Designing an antibody against a Methanocella MJ1316 domain protein

The target was an MJ1316 RNA cyclic group end recognition domain-containing protein from the archaeon Methanocella. The site lay across strands and loops, with a short stretch of helix.

Target sequence, possibly one domain of the protein: MVTPRDVLNRLKWKEGESIGEATVFYVHRGAPGDSKAISGADIVDLGGFCFELNTGTCIPYHRVYKITYRGRTVFERYKKRADERGI

Starting antibody Fv: VH: QVQLQQSGPRLVRPSQTLSLTCAISGDSVSNTRALWSWIRQSPSRGLEWLGRTNYNSKWNNDYAVSVKSRITVNPDTSRNQFTLQLNSVTPEDTALYYCARRPLGGDRRIIWGQGTLVTVSS VL: QSALTQPASVSGSPGQSITISCTGTSSDIDFAEMLSWYQQHPDKAPKVLLYELSKRPSGVSSRFSGSKSGNTASLTISGLQAEDQADYHCSSSSIDFPGVFGGGTKLTVL

Folding the sequences together gives this model.
């Protein structure tokens, strides 16, 4: 039930939390291991379907397979390979 | 209030470098909440995003795969402008070229330059 | 090459609703959440009508709406007006396939 969007919104808006202390791991074809990690500090907008980075790139929430926060895993699920897109 | 004014040649010979300039008023090219992009349009290929530059702690660039080997987009903070450089042009590069400002976050209101029709011909 | 297919032209009469389609491969449309629509009048730069499938920037009429079904995204224009006569472009991007545009659709208001 908890989604990457719910986690990131909680870290952004909840008092005492800081999205900038999160690391977001997502599927990215062509990167080493088909994966990328970004700091929550690089997120400029949490949209309905994707979040926008300070580069203008929008990452769909369904690509996210792990979020860590202050060194602890706060979201994790099966990492889809890039060639397994779609459900 | 933000305005983009384009300049550059309208005719370029094959194999030469196409260079265009986009001057910014009402904003700074180093604004961390903006991306500075080049887009072109031709009857045969429609709209094509070419590349961008933006400032976030350092200058960042991203380029379309189709032109990645030939393109450079450079900011110029002293003149508050950014440039397109496209090397080794062919007649396939004939197009109407636009610069554009895309805001980061929130409402996606894009500001466009006036457009520059560039012909690549001998 | 663009994998996004649009009809070349569509027409409608004032007051009608019309729909413009944008069809891609499953990989392009599976990320339709990053799909945008642009309106372009003759001799003018494109203007963003919709982004993230159905979001409207400030100043864009609610007569413009976006949806998707399967591999097809749709722009719907309700209450068609003469000033809606323009070219319409869809665009989709994902981290794997940066920046693609459809071929464009010319809308004629009769």
């Amino acid at each position: 039930m908890v989604t990457p969007r719910d986690v990131l919104n909680r870290l952004k808006w909840k008092e005492g939390e800081s999205i900038g202390e999160a690391t977001v791991f997502y599927v990215h074809r062509g990167a080493p291991g088909d994966s990328k990690a970004i700091s929550g500090a690089d997120i400029v907008d949490l949209g309905g379907f994707c979040f926008e980075l300070n580069t203008g790139t929008c990452i769909p929430y369904h690509r996210v397979y792990k979020i860590t926060y202050r060194g602890r895993t706060v979201f994790e699920r099966y990492k889809k390979r890039a060639d397994e897109r779609g459900i | 209030q933000v305005q983009l004014q384009q300049s550059g040649p309208r005719l370029v010979r094959p194999s030469q470098t196409l260079s265009l300039t986009c001057a910014i008023s009402g904003d700074s090219v180093s604004n961390t909440r903006a991306l500075w992009s080049w887009i072109r349009q031709s009857p045969s290929r429609g709209l094509e995003w070419l590349g961008r530059t933006n400032y976030n702690s350092k200058w960042n660039n991203d380029y379309a795969v189709s032109v990645k080997s030939r393109i450079t987009v450079n900011p110029d903070t002293s003149r508050n402008q950014f440039t397109l450089q496209l090397n080794s042009v062919t007649p396939e590069d004939t197009a109407l070229y636009y610069c554009a400002r895309r805001p980061l976050g929130g409402d996606r209101r894009i500001i466009w330059g006036q457009g520059t029709l560039v012909t690549v011909s001998s | 090459q663009s994998a996004l297919t649009q009809p070349a032209s569509v027409s409608g009469s004032p007051g009608q609703s019309i729909t413009i389609s944008c069809t891609g491969t499953s990989s392009d449309i599976d990320f339709a959440e990053m799909l945008s629509w642009y309106q372009q009048h003759p001799d003018k730069a494109p203007k963003v009508l919709l982004y993230e499938l159905s979001k409207r920037p400030s100043g864009v009429s609610s007569r413009f709406s976006g949806s998707k079904s399967g591999n097809t995204a749709s722009l719907t224009i309700s209450g068609l007006q003469a000033e809606d006569q323009a070219d319409y472009h869809c665009s989709s991007s994902s981290i794997d396939f940066p920046g693609v545009f459809g071929g464009g659709t010319k809308l004629t208001v009769l």

All structures and binding outcomes here were computed, and none was tested by experiment. Residues are numbered sequentially along each chain, without an antibody numbering scheme.

In the starting model, the heavy chain's loops gathered around target Glu52, Asn54 and Thr55. The light chain covered a more hydrophobic surface, including target Phe49, Cys50, Ile59 and Pro60, bordered by target Arg29 and Arg63. A script made each mutant from the best design so far, called the incumbent.

1. Applied to the starting design, heavy p.Asn54Asp/p.Gly105Arg was predicted to strongly disfavor binding. Heavy Asn54 had hydrogen-bonded to the backbone of target Asn54, and the backbone of heavy Gly105, in CDR-H3, to target Glu52. The mutant could not be placed reliably. Aspartate's side chain cannot donate a hydrogen bond and arginine lacks glycine's backbone freedom, so either might have hurt.

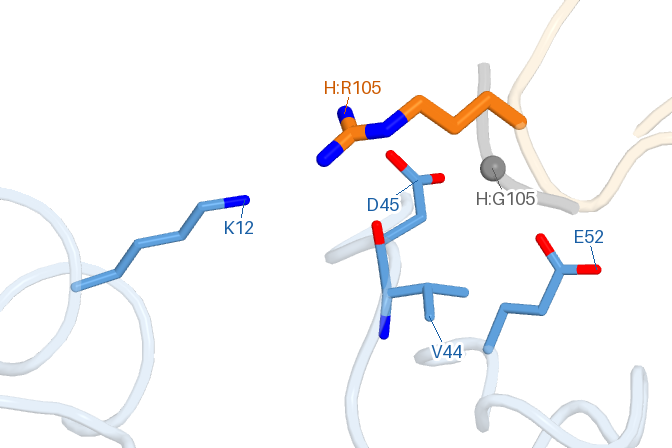
Heavy p.Gly105Arg is overlaid on the earlier pose, with the old residue gray, the new one orange and target Lys12, Val44, Asp45 and Glu52 blue. Each close-up shows one of several predicted models, with close polar atoms joined by dashes; some don't hold up in repeat predictions, and the text doesn't count them.

2. Heavy p.Leu104Tyr with light p.Glu33Val/p.Glu52Phe fell far short of the incumbent in predicted binding. Heavy Leu104 had rested against target Asn54, light Glu33 against target Phe49, and light Glu52 against target Cys50. Removing light Glu52's negative charge near target Asp45 looked chemically helpful, but no dependable pose emerged to show what the new side chains did.

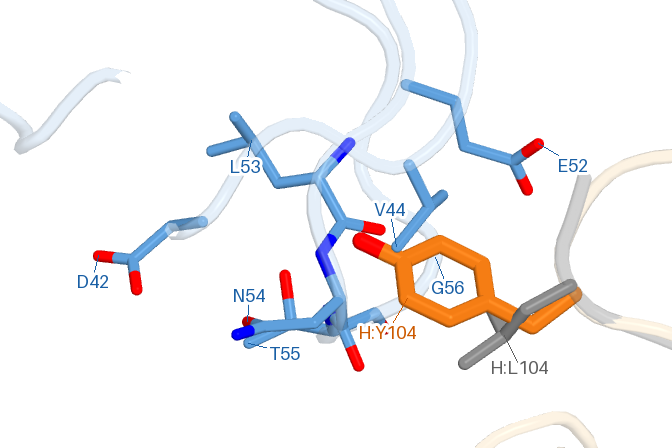
Heavy p.Leu104Tyr is overlaid on the earlier pose near target Val44, Glu52 and Asn54.

3. The heavy p.Asn56Ala/p.Gly105Asn mutant was expected to bind more weakly than the incumbent. Heavy Asn56, in CDR-H2, had lain against target Asn54. Alanine may have given up that contact, or asparagine may have strained CDR-H3 near target Glu52, but the new pose was too uncertain to tell.

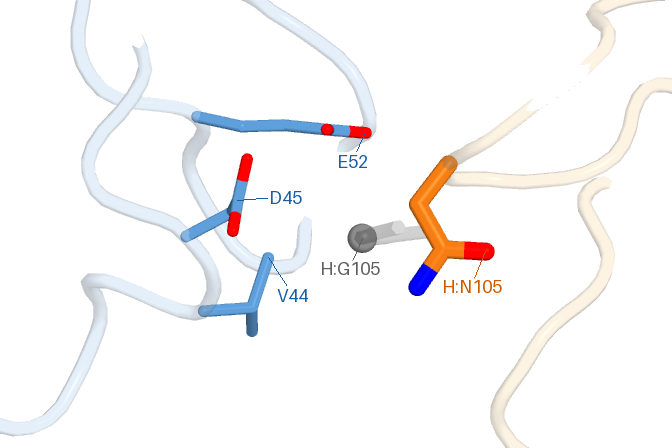
Heavy p.Gly105Asn is shown with target Val44, Asp45 and Glu52.

4. With heavy p.Asn56Ser and light p.Ile29Asp/p.Ala32Ile, the modeled interaction was greatly strengthened. Heavy Ser56 kept the contact with target Asn54 and added a hydrogen bond, a natural pairing of hydroxyl and amide. Heavy Leu104 gained contact with target Glu52, and heavy Leu35 and Arg52 with target Gly56. Neither light position touched the target steadily before or after, though they may have helped by shaping CDR-L1. This mutant became the incumbent.

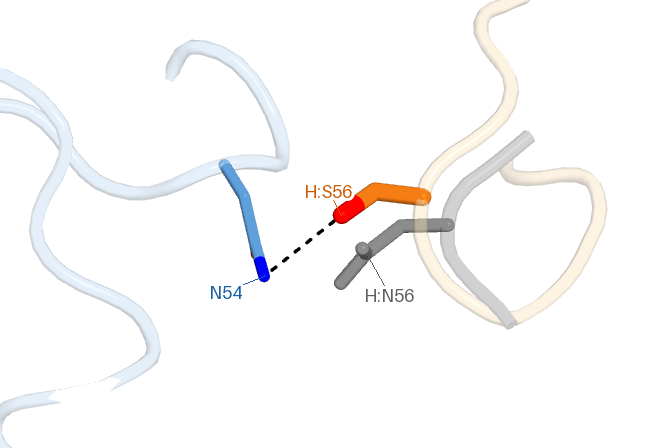
Heavy p.Asn56Ser is shown beside target Asn54.

5. With heavy p.Gly105Asn and light p.Met34Leu, the complex was predicted to form much less readily. Heavy Asn105 kept the backbone bond to target Glu52 and added contacts with target Val44 and Asp45. However, light Leu34 retained target Cys50 while losing methionine's reach to target Pro60, and heavy Leu104 drew away from target Glu52. The lost packing may have outweighed the gains.

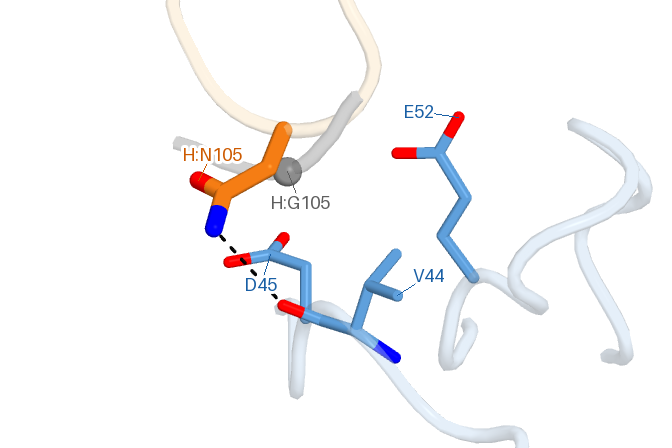
Heavy p.Gly105Asn appears alongside target Val44, Asp45 and Glu52.

6. Applied to the incumbent, heavy p.Leu104Tyr/p.Gly105Lys strongly disfavored binding in the model. Leucine had nestled among target Val44, Glu52 and Asn54, next to glycine's backbone bond. No trustworthy pose resulted; the larger side chains may have crowded this close approach.

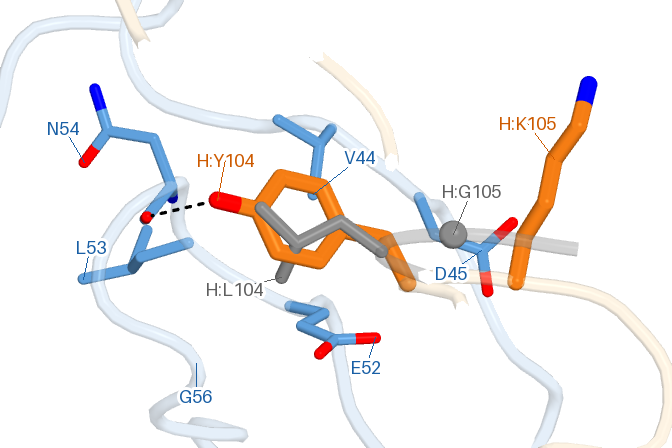
Heavy p.Leu104Tyr/p.Gly105Lys is shown near target Val44, Asp45, Glu52 and Asn54.

7. Heavy p.Arg52Gln/p.Asn54Thr with light p.Glu52Asn roughly matched the incumbent in predicted binding. Heavy Gln52 preserved arginine's hydrogen bond to the backbone of target Thr55, suggesting that a neutral donor could serve. Heavy Thr54 lost the bond to target Asn54, while light Asn52 removed the like charge near target Asp45. Losses and gains may have canceled, and the mutations were not kept.

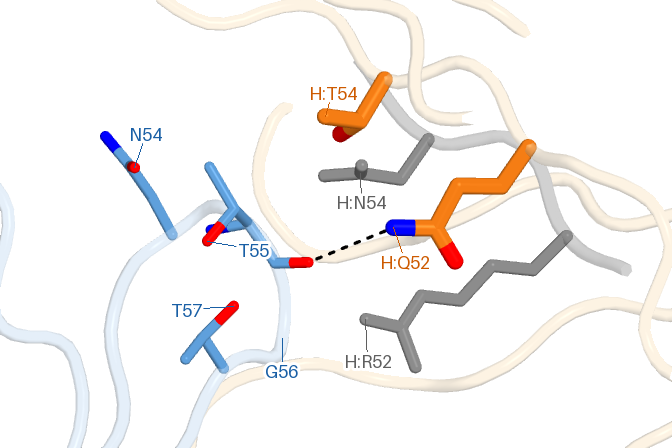
Heavy p.Arg52Gln/p.Asn54Thr is shown with target Asn54, Thr55, Gly56 and Thr57.

8. The mutant carrying heavy p.Ser56Trp/p.Arg102Tyr and light p.Asp28Tyr was expected to bind more weakly. The pose shifted, and tryptophan reached target Ala41 and Val44 but lost serine's hydrogen bond to target Asn54. The neutral tyrosines gave up the salt bridges from heavy Arg102 to target Glu52 and from light Asp28 to target Arg63, a plausible cost.

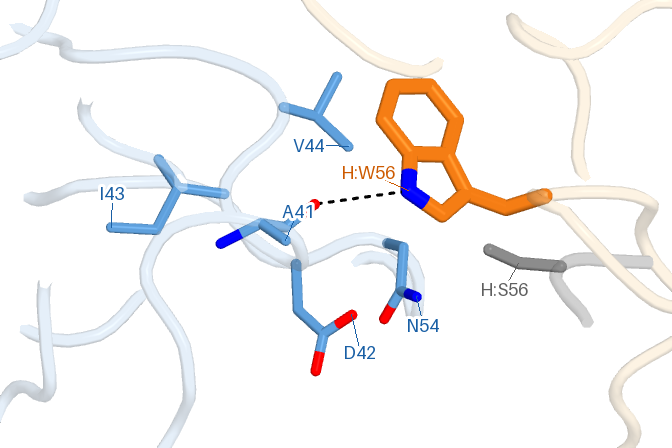
Heavy p.Ser56Trp is shown near target Ala41, Val44 and Asn54.

9. With heavy p.Gly106Ala and light p.Asp28Gly/p.Ile95Phe, the computed interaction was greatly weakened. Light Ile95, in CDR-L3, had fitted among target Tyr26, His28, Ile59 and Arg63. Phenylalanine traded target Tyr26 for Pro60, perhaps because a flat ring fitted differently. Light Gly28 lost the salt bridge to target Arg63, while heavy position 106 still only grazed target Asp45.

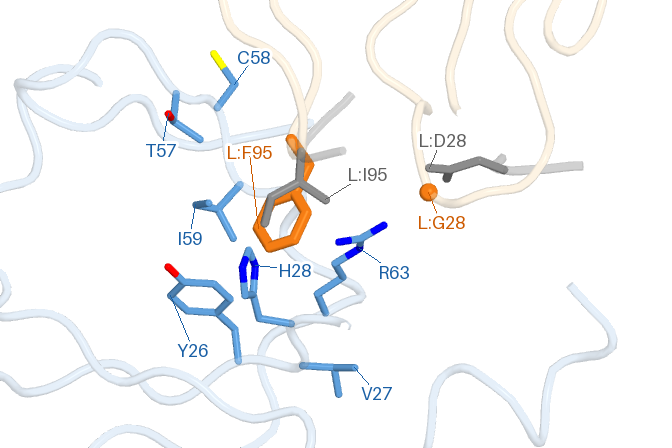
Light p.Asp28Gly/p.Ile95Phe is shown near target Tyr26, His28, Ile59 and Arg63.

10. After heavy p.Arg102Gly/p.Leu104Phe, the complex was predicted to form far less readily. Glycine removed the charge that had paired with target Glu52, and phenylalanine put a ring where leucine had met the same residue. Either could have mattered, but the mutant's placement remained unresolved.

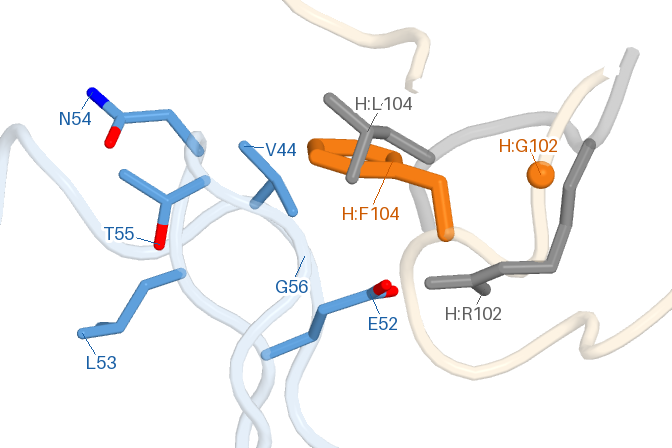
Heavy p.Arg102Gly/p.Leu104Phe is overlaid on the earlier pose near target Val44, Glu52 and Asn54.

11. Applied to the incumbent, heavy p.Gly106Tyr with light p.Asp96Lys was computed to strongly disfavor binding. Heavy Gly106 had only brushed target Asp45, but light Asp96 had formed a salt bridge with target Arg29. Lysine could have turned that attraction into repulsion, though there was no reliable pose to check.

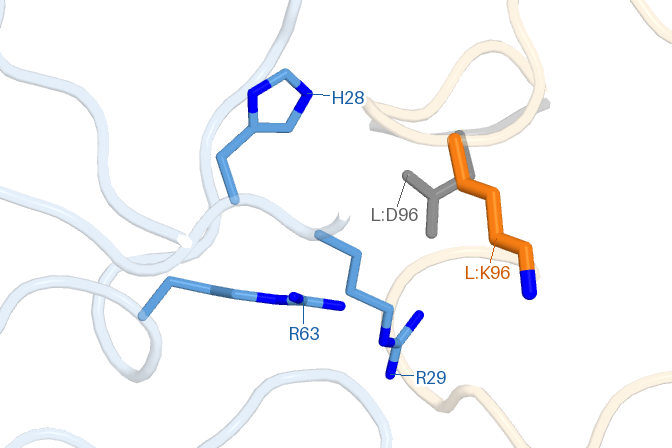
Light p.Asp96Lys is shown with target His28, Arg29 and Arg63.

12. Heavy p.Gly106Tyr with light p.Asp96Gly greatly underperformed the incumbent in the predictions. Light Gly96 lost the bridge to target Arg29, and heavy Tyr106 found no lasting contact. Charge reversal was therefore unnecessary for a large drop, although the tyrosine, shared with the previous mutant, could also have been responsible.

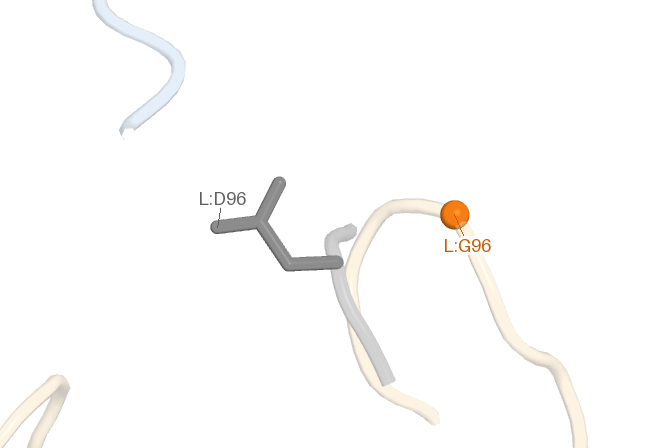
Light p.Asp96Gly is shown with the old binder overlaid on the new pose and no target residue close enough to draw.

13. The mutant with heavy p.Leu104Gln and light p.Lys55Gln was expected to bind less tightly. Heavy Gln104 hydrogen-bonded to target Glu52 and the backbone of target Leu53, but lost leucine's packing against target Val44 and Asn54. Heavy Ser56 also lost its hydrogen bond, and light position 55 its faint contact with target Gly47 and Gly48. New polar bonds apparently did not repay those losses.

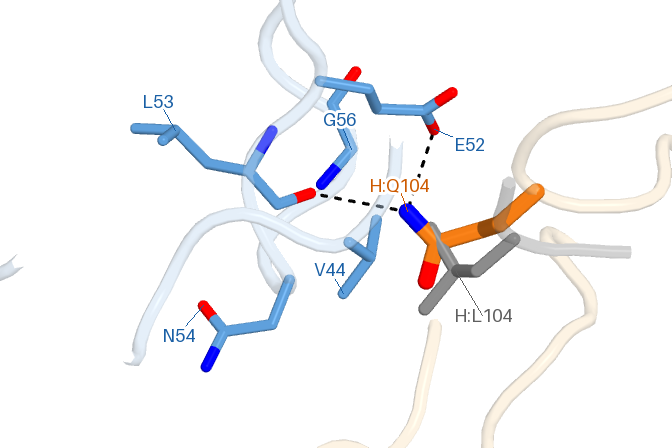
Heavy p.Leu104Gln is shown near target Val44, Glu52, Leu53 and Asn54.

14. With heavy p.Asn60Tyr and light p.Glu33Leu, the modeled interaction was strengthened. Both positions kept their partners, target Thr55 and Phe49 respectively. Tyrosine offered a broader surface, and leucine plausibly suited an aromatic neighbor better than charged glutamate had, but their contributions could not be separated. Both were carried into the new incumbent.

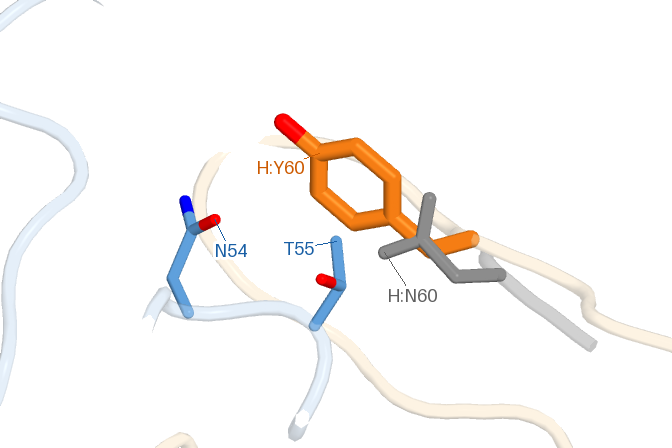
Heavy p.Asn60Tyr is shown with target Asn54 and Thr55.

15. After heavy p.Asn54Thr and light p.Ser27Gln, the complex was predicted to form less readily. Threonine again lost the bond to the backbone of target Asn54. Light position 27 stopped grazing target Gly86, and light Asp96 let go of target Arg29. Because the same threonine appeared in the roughly neutral seventh mutant, its cost may have depended on its companions.

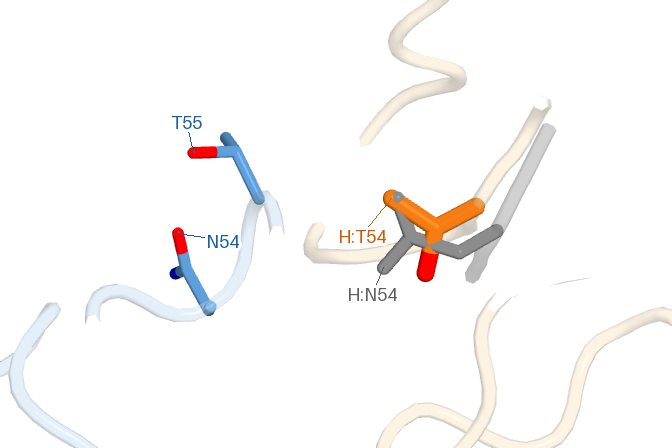
Heavy p.Asn54Thr is shown with target Asn54 and Thr55.

16. Applied to the incumbent, light p.Phe31Leu/p.Phe97Ile was predicted to favor binding. Neither position held a steady target contact before or after, suggesting an indirect effect. Light Leu33 now also reached target Cys50 and Pro60, although light Asp28 lost its salt bridges to target Arg29 and Arg63. Smaller side chains may have let the loops settle differently. This mutant became the incumbent.

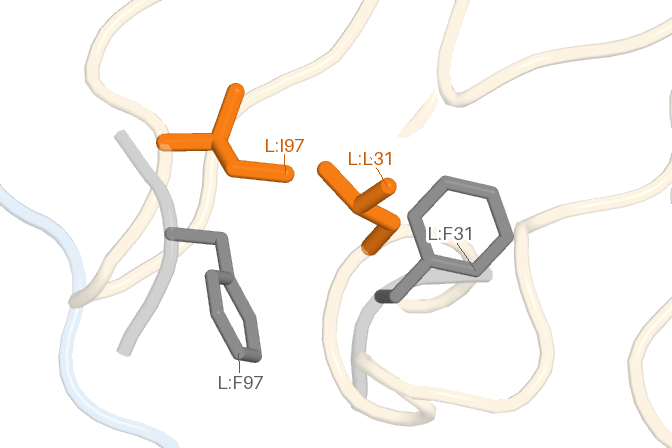
Light p.Phe31Leu/p.Phe97Ile is shown with no target residue close enough to draw.

17. Heavy p.Leu35Lys/p.Ser56Gln with light p.Leu33Asn fell far below the incumbent in predicted binding. Charge replaced the leucine against target Gly56, a longer amide replaced the serine bonded to target Asn54, and a polar group replaced the leucine covering target Phe49, Cys50 and Pro60. Lost hydrophobic packing was a plausible cause, but the model yielded no convincing pose.

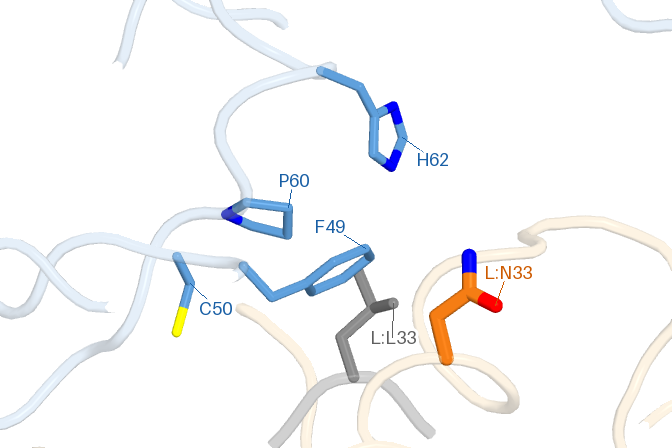
Light p.Leu33Asn is shown with target Phe49, Cys50, Pro60 and His62.

18. The light p.Asp29Val/p.Leu33Val mutant was expected to bind more weakly than the incumbent. Light Val33 kept target Phe49 but lost target Cys50 and Pro60, suggesting that reach mattered as well as hydrophobicity. Light position 29 had no steady target contact in either form, though an indirect effect remained possible.

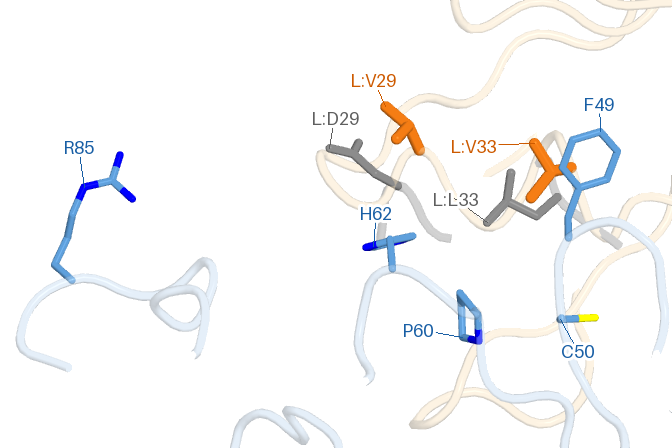
Light p.Asp29Val/p.Leu33Val is shown near target Phe49, Cys50 and Pro60.

The best design overall was the sixteenth mutant, with a confidently modeled interface and far better predicted binding than the start. It carried heavy p.Asn56Ser/p.Asn60Tyr and light p.Ile29Asp/p.Phe31Leu/p.Ala32Ile/p.Glu33Leu/p.Phe97Ile.

Final design: VH: QVQLQQSGPRLVRPSQTLSLTCAISGDSVSNTRALWSWIRQSPSRGLEWLGRTNYSSKWYNDYAVSVKSRITVNPDTSRNQFTLQLNSVTPEDTALYYCARRPLGGDRRIIWGQGTLVTVSS VL: QSALTQPASVSGSPGQSITISCTGTSSDDDLILMLSWYQQHPDKAPKVLLYELSKRPSGVSSRFSGSKSGNTASLTISGLQAEDQADYHCSSSSIDIPGVFGGGTKLTVL

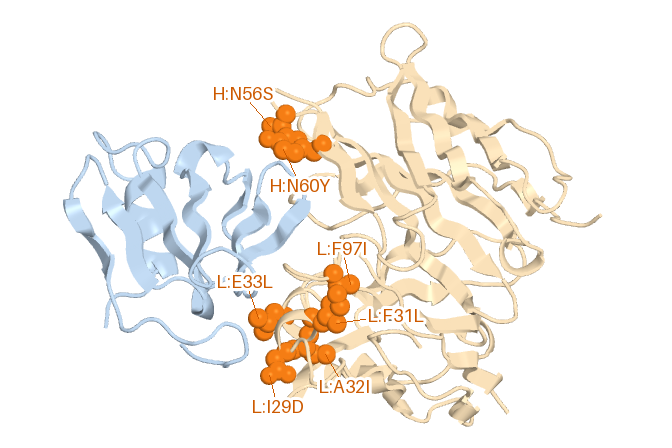
The final complex shows the target in pale blue and the binder in pale orange, with side chains changed from the start as orange spheres.

On the heavy chain, the predictions favored a close fit around target Glu52, with Arg102 supplying the opposite charge, Leu104 aliphatic packing and Gly105 a backbone hydrogen bond. Along target Asn54 to Gly56, they favored hydrogen-bonding side chains at heavy 52 and 54 and a small serine at heavy 56, flanked by heavy Leu35 and Tyr60.

On the light chain, they favored hydrophobic side chains with enough reach: Leu33 across target Phe49, Cys50 and Pro60, Met34 against target Cys50 and Cys58, and Ile95 among target Tyr26, His28 and Ile59. Acidic residues suited the basic rim, where light Asp30 paired with target Arg63, although light Asp28's bridges proved dispensable.

The predictions disfavored mutants with rings or glutamine at heavy 104, replacements for heavy Arg102, Gly105, Gly106 or light Asp96, or valine or asparagine at light 33. Because every mutation came with others, these preferences remain inferences from combinations.